Engineer: A histidine sits on one of the strands of our target, tRNA 2-thiouridine synthesizing protein A from Gammaproteobacteria. The target reads: MDSSQLKIVTIDAIGQPCPMPLLMLKRALKANSITETKFHLISSDENSEVDILRYCQLHHLQCRFQMISDHEFHYEIAQNMQD

The binder is a nanobody, numbered sequentially rather than by an antibody scheme, and starts as: EVQLVESGGGLVQPGGSLRLSCVGSGRIFINADFGWYRQAPGQEPEFLARIFDDGKIRYADSVKGRFTISRDLAKSTVYLQMDYLKPEDTAVYYCNAIGLIEFEVAWGQGTQVTVSS

In silico complex, binder last:
Amino acid sequence: MDSSQLKIVTIDAIGQPCPMPLLMLKRALKANSITETKFHLISSDENSEVDILRYCQLHHLQCRFQMISDHEFHYEIAQNMQD
Amino acid sequence: EVQLVESGGGLVQPGGSLRLSCVGSGRIFINADFGWYRQAPGQEPEFLARIFDDGKIRYADSVKGRFTISRDLAKSTVYLQMDYLKPEDTAVYYCNAIGLIEFEVAWGQGTQVTVSS
Repeated sequence: MDSSQLKIVTIDAIGQPCPMPLLMLKRALKANSITETKFHLISSDENSEVDILRYCQLHHLQCRFQMISDHEFHYEIAQNMQD
Repeated sequence: EVQLVESGGGLVQPGGSLRLSCVGSGRIFINADFGWYRQAPGQEPEFLARIFDDGKIRYADSVKGRFTISRDLAKSTVYLQMDYLKPEDTAVYYCNAIGLIEFEVAWGQGTQVTVSS
């Protein structure tokens, strides 16, 4: 089945120091089907990049990263595409 | 392609109000988060407000209670209502959009707000 429409769950972790952004991501992943959902996480902690990217790598999740400013970091987390 | 244009800036006396508009084009506006930021000369950019795709809203503490973000999807426009303006609100105000489908970012060119006696 082509996944042309995924729901998007936003995780607003602004103002939360590490490890809270990762913990919030883990809660959202538990509460939502990874096959039906993309996650948009927003953090103000610059150290969240290490936590989030490493977690996604270890758990085989796609993760894209955008820095909006020195205090605003955005991540898109989704299921890896299957060949 | 996504383009954003801010307007509504100008000169206003302390205690006054302004309403900024951010008009968007392209498909990003349908599934996006929108934010307002400002930058005064010699300062780093400051986050002010964001309206998320699902309608949730966040404000910076410095403007909570004075600024209100809203959107009109039919007009492809995001607004920032600014009340009780102070001289320290003087800055160039920018909007941005973060598209959630393609995960892309667009910024406007900015609009000047000056609060002075």

Analyst: Every structure and outcome here is computed, and none is measured. The starting design has no reliable modelled position on the target.

Engineer: In the first trial, how does F103L, in the binder's CDR3, compare with the start in predicted affinity?

Analyst: It falls short. Leucine trades an aromatic ring for a smaller hydrophobic branch, but neither version docks convincingly, so contacts cannot explain the drop. The start remains the working design.

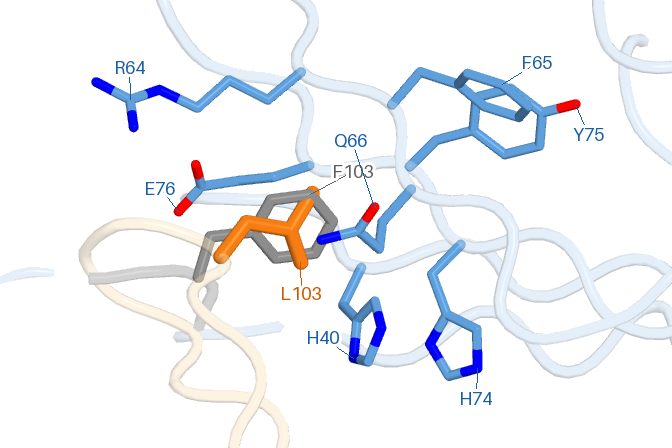
F103L near target His40, Arg64 and Tyr75, with the old side chain gray, the new one orange and target residues blue. These views use one predicted model apiece and draw its polar contacts as dashes; only those that persist from model to model count as bonds in the text.

Engineer: Is I98F, also in CDR3, an upgrade?

Analyst: Yes, a predicted upgrade. Where isoleucine gave no settled complex, Phe98 rests against the target's His40, Ile68 and His74. A flat ring plausibly suits this patch of histidine rings and hydrocarbon. I98F joins the working design.

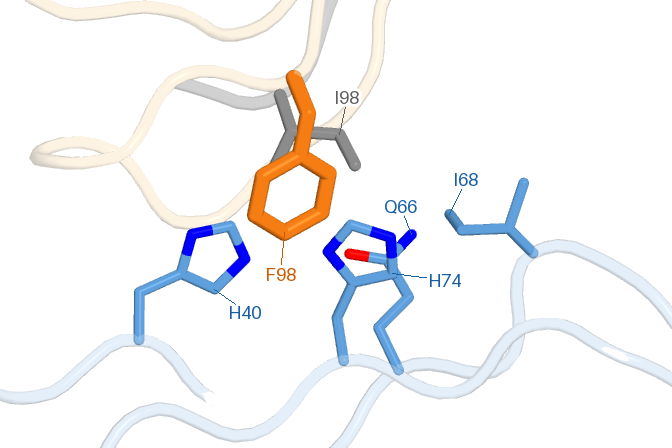
I98F with target His40, Gln66, Ile68 and His74.

Engineer: What consequence does I101T in CDR3 have for binding?

Analyst: Predicted binding becomes much weaker. The binder's Ile101 only grazes the target's Ile8, Arg64 and Glu76, yet with the smaller, polar threonine the docking becomes uncertain. Such light contacts hardly explain the loss. Isoleucine stays.

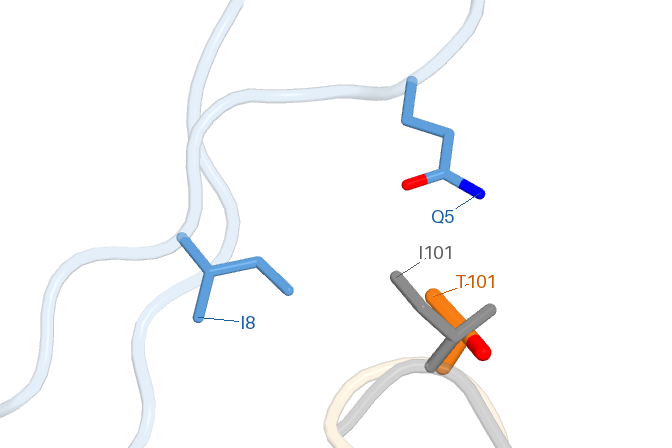
I101T laid onto the earlier pose, with target Gln5 and Ile8.

Engineer: Will the target be bound less tightly after R58M in CDR2?

Analyst: Yes, far less tightly, by prediction. The binder's Arg58 forms a salt bridge with target Asp12 and leans on Ile14. Methionine is long but uncharged, and no dependable pose remains, which suggests the charge pair helps anchor the binder. Arginine stays.

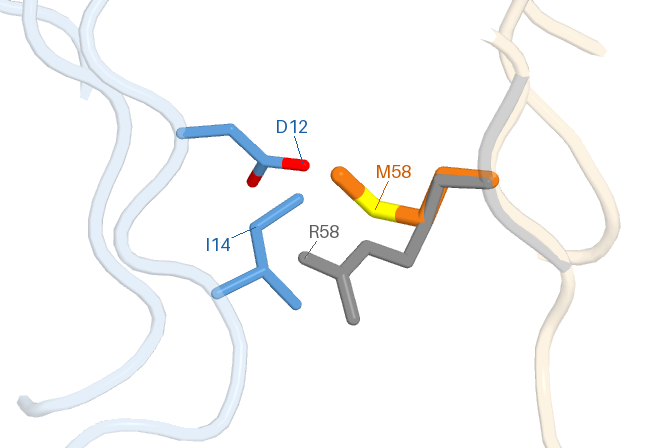
R58M laid onto the earlier pose, with target Asp12 and Ile14.

Engineer: Explain how R50S and F52H in CDR2, together with L100Q in CDR3, change binding.

Analyst: They erode predicted binding severely. In the working design, Arg50 pairs with target Glu72, Phe52 covers Thr10, Asp12 and Ile42, and Leu100 meets Ile8 and His40. The variant gives up a charge, makes both hydrophobic groups more polar and finds no clear placement. No single change can be blamed, and none is kept.

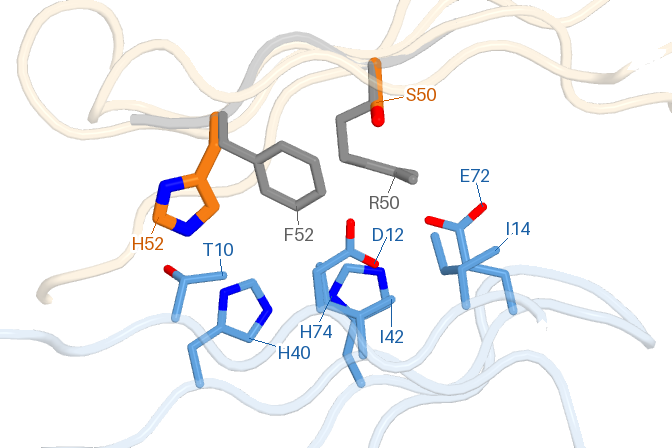
F52H and R50S laid onto the earlier pose, with target Thr10, Asp12, Ile42 and Glu72.

Engineer: With D33I in CDR1, D53N in CDR2 and E104T in CDR3, is the nanobody a weaker or stronger partner?

Analyst: Much stronger, it appears from the prediction. The changed residues make only light contact. Ile33 brushes target His40 and Ile42, as aspartate did, plus Thr10. Asn53 now just reaches Ile8 and Thr10, and Thr104 skims Gln66 as glutamate did. Elsewhere, the binder's Leu100 gains a backbone hydrogen bond to target Lys38, and Phe103 settles against His40.

Each change removes a negative charge, which may help beside a site carrying Asp12, Glu72 and Glu76, though none can be credited alone. All three enter the working design.

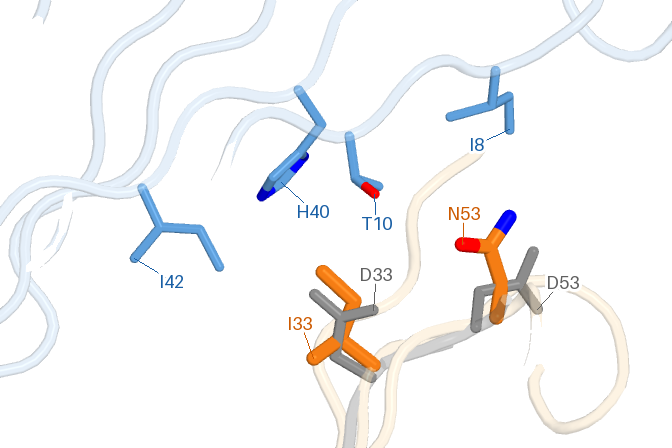
D33I and D53N with target Ile8, Thr10, His40 and Ile42.

Engineer: How does F103S in CDR3 compare with that working design?

Analyst: It falls far short in predicted affinity. The binder's Phe103 spreads across target His40, Arg64, Phe65, Gln66, His74, Tyr75 and Glu76. Serine keeps contact with Arg64 and hydrogen-bonds to it through the backbone, as well as to Lys38 and Glu76. Those bonds apparently cannot replace the ring's broad coverage, so phenylalanine stays.

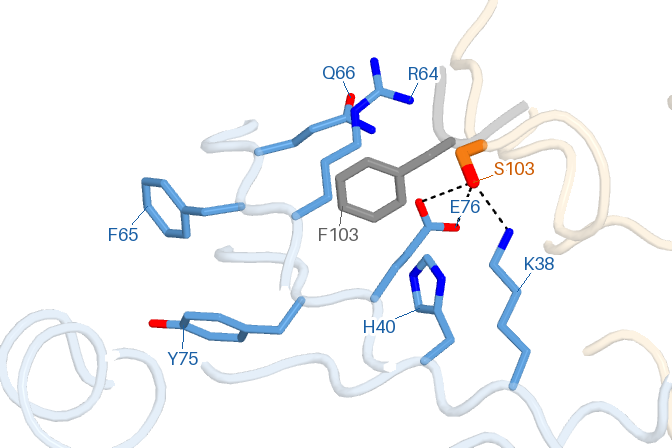
F103S with target Lys38, His40, Arg64 and Glu76.

Engineer: Is combining I30D in CDR1, K56S in CDR2 and I101T in CDR3 an upgrade?

Analyst: No, more of a sidegrade in the prediction. Binder positions 30 and 56 have no lasting target contact before or after. Thr101 keeps isoleucine's backbone hydrogen bond to target Lys38 and adds contact with Ser4. I101T was costly earlier, so its effect seems to depend on the surrounding sequence. None is carried forward.

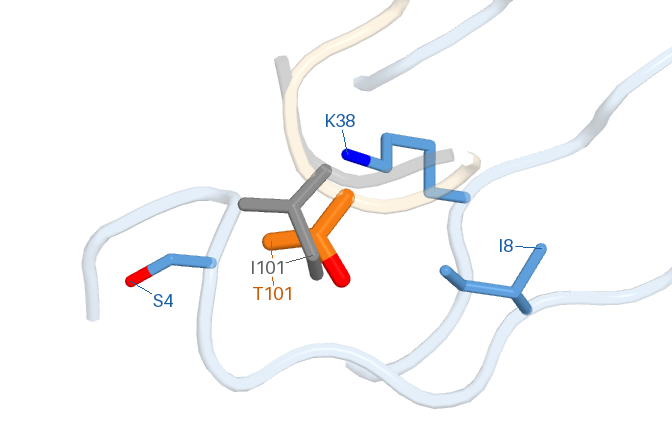
I101T with target Ser4, Ile8 and Lys38.

Engineer: What does F103V in CDR3 do to binding?

Analyst: Predicted binding becomes weaker. Valine only grazes target Arg64, leaving the rest of the ring's patch. The binder's Asn31, Ile33 and Tyr37 gain contacts, while Leu100 loses target His40 and Val105 loses Ile68. Hydrophobicity without the ring's size and shape seems insufficient, and the change is dropped.

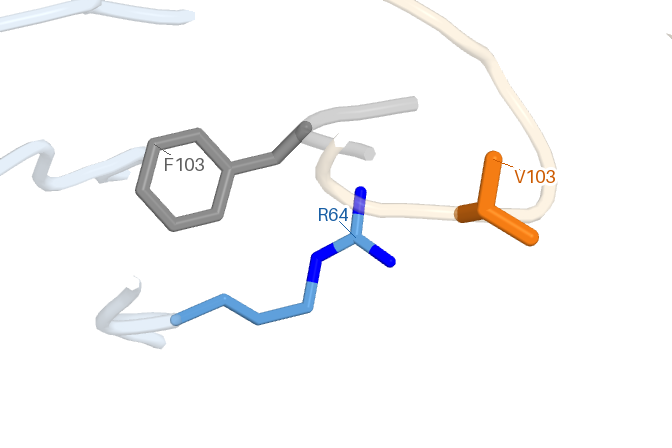
F103V with target Arg64, the old binder laid onto the new pose.

Engineer: Will the target be held less tightly after I28A in CDR1?

Analyst: No, about equally tightly, by prediction. Neither isoleucine nor alanine stays in touch with the target, so trimming this side chain presumably costs the interface little. The working design stands.

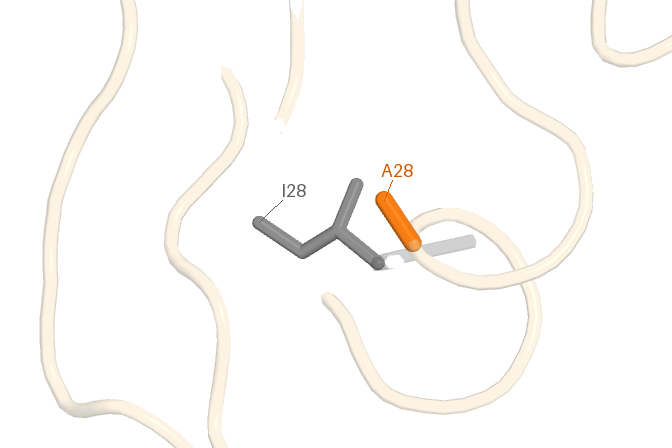
I28A, with no target residue close enough to draw.

Engineer: Explain how R58N in CDR2, with F98H and F103W in CDR3, changes binding.

Analyst: The set erodes predicted binding heavily. Asn58 hydrogen-bonds to target Asp12 but loses arginine's salt bridge and its hold on Ile14, including a hydrogen bond to that backbone. The binder's Lys56 pairs with Asp12 instead. His98 gains a hydrogen bond to target His74 but lets go of Ile68, as does the binder's Val105. Trp103 covers the same residues as phenylalanine. The losses at Ile14 and Ile68 are plausible causes, but the changes are not separated, and all are discarded.

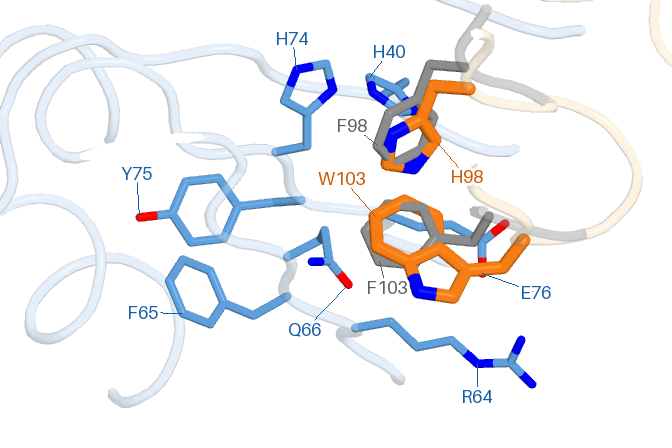
F103W and F98H with target His40, Arg64, Gln66 and His74.

Engineer: Is the T104L variant, in CDR3, a weaker or stronger partner?

Analyst: Weaker, the prediction suggests. Threonine merely skims target Gln66, whereas leucine presses against Arg64, Phe65, Gln66 and Glu76. But the pose shifts. Despite new contacts from CDR1, the binder's Phe98 loses Gln66, and Leu100 loses Ile8 and its backbone bond to Lys38. The extra bulk seems to displace a better fit, so threonine stays.

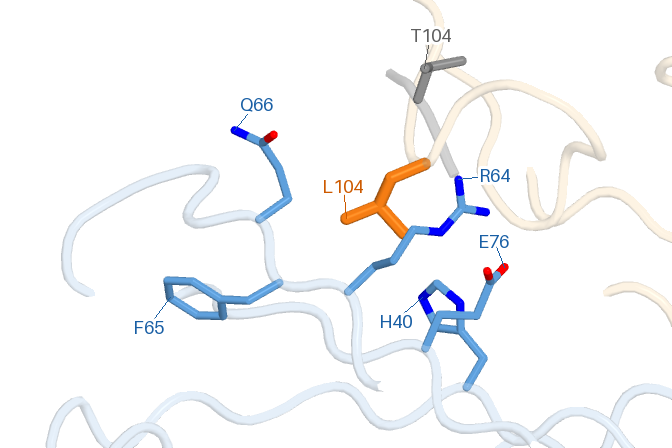
T104L with target Arg64, Phe65, Gln66 and Glu76.

Engineer: How does F52K in CDR2 compare with the working design?

Analyst: Its predicted affinity is far lower. Lysine touches and hydrogen-bonds to target Thr10 but abandons the ring's contacts with Asp12 and Ile42. The binder's Arg50 picks up both, evidently without compensating. A flexible, charged chain is probably a poor cover for this partly hydrophobic spot. Phe52 stays.

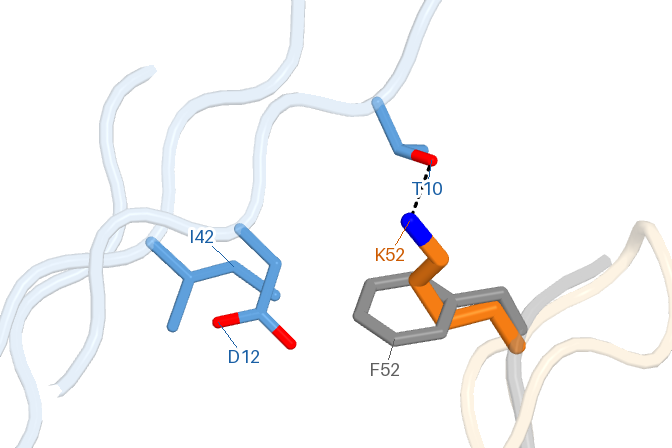
F52K with target Thr10, Asp12 and Ile42.

Engineer: Is I101Q in CDR3 an upgrade?

Analyst: No, a predicted sidegrade. Gln101 lies against target Ile8 but lacks isoleucine's backbone hydrogen bond to Lys38. The exchange may roughly balance, and the position seems tolerant in this background. The working design keeps isoleucine.

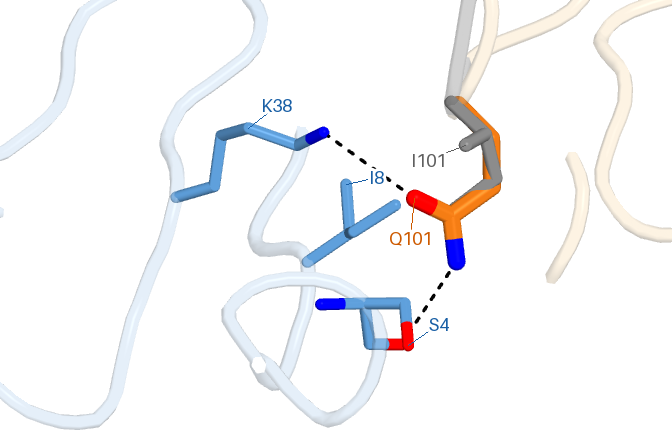
I101Q with target Ser4, Ile8 and Lys38.

Engineer: What consequence does F103E in CDR3 have?

Analyst: Predicted binding becomes much weaker. Glutamate only brushes target Arg64 and Glu76, forming no salt bridge. CDR1 gains some contacts, but the binder's Leu100 leaves Ile8 and His40, and Val105 leaves Ile68. As with valine and serine, losing the ring likely matters, and a negative charge near Glu76 may add to the cost. It is not kept.

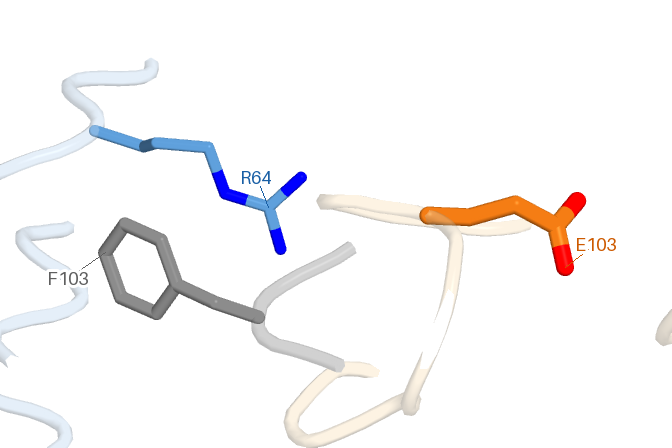
F103E with target Arg64, the old binder laid onto the new pose.

Engineer: Will the target be bound less tightly after F98R in CDR3?

Analyst: Yes, predicted binding is far looser. Phe98 lies against target His40, Gln66, Ile68 and His74, and with arginine no trustworthy pose emerges. Given that phenylalanine also beat isoleucine here, the patch seems to favor a nonpolar ring. Phe98 stays.

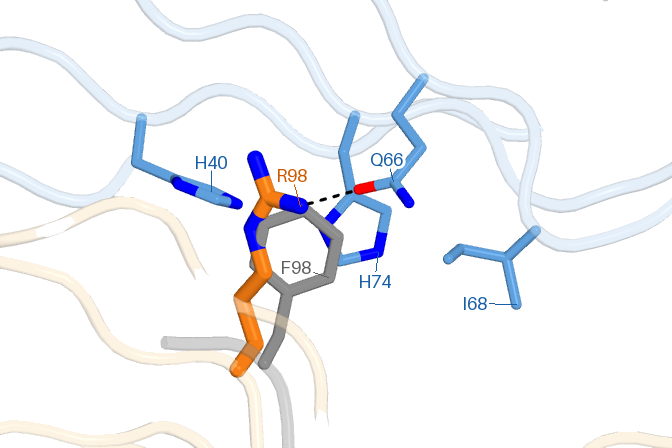
F98R with target His40, Gln66, Ile68 and His74.

Engineer: Which design comes out best overall?

Analyst: The one carrying D33I, D53N, I98F and E104T. It is predicted to bind far better than the start, with moderate confidence in the modelled interface. Its sequence is: EVQLVESGGGLVQPGGSLRLSCVGSGRIFINAIFGWYRQAPGQEPEFLARIFNDGKIRYADSVKGRFTISRDLAKSTVYLQMDYLKPEDTAVYYCNAFGLIEFTVAWGQGTQVTVSS

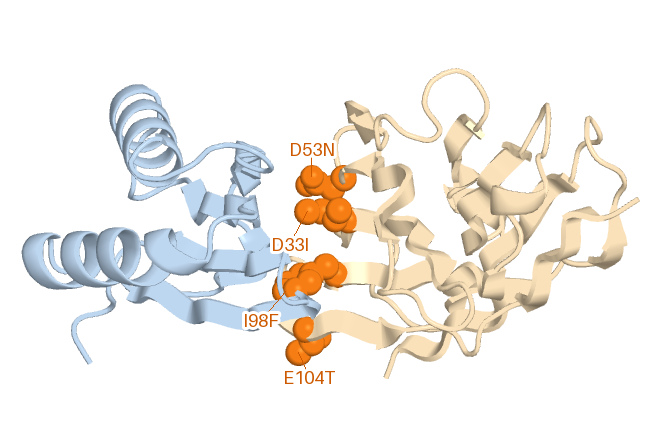
The final complex, with the target pale blue, the binder pale orange and side chains that differ from the start as orange spheres.

Engineer: What does this target want from a binder?

Analyst: The predictions favor aromatic coverage of its strands. The binder's Phe98 and Phe103 share target His40, Gln66 and His74, while Phe52 covers Thr10, Asp12 and Ile42. They also favor positive partners for its acidic residues, with Arg58 on Asp12 and Arg50 on Glu72, although Arg50 is never changed alone. In support, the binder's Tyr37 hydrogen-bonds to Glu72, Val105 and Trp107 meet Ile68, Leu100 meets Ile8 and His40, and the backbone at 100 and 101 bonds to Lys38.

They favor shedding the acidic side chains at binder positions 33, 53 and 104, judged as a group, while positions 28, 30 and 56 appear to matter little. They weigh against smaller or charged replacements for the phenylalanines, losing the charge at 58, and leucine's bulk at 104, where added contacts come at the expense of the neighbors' fit.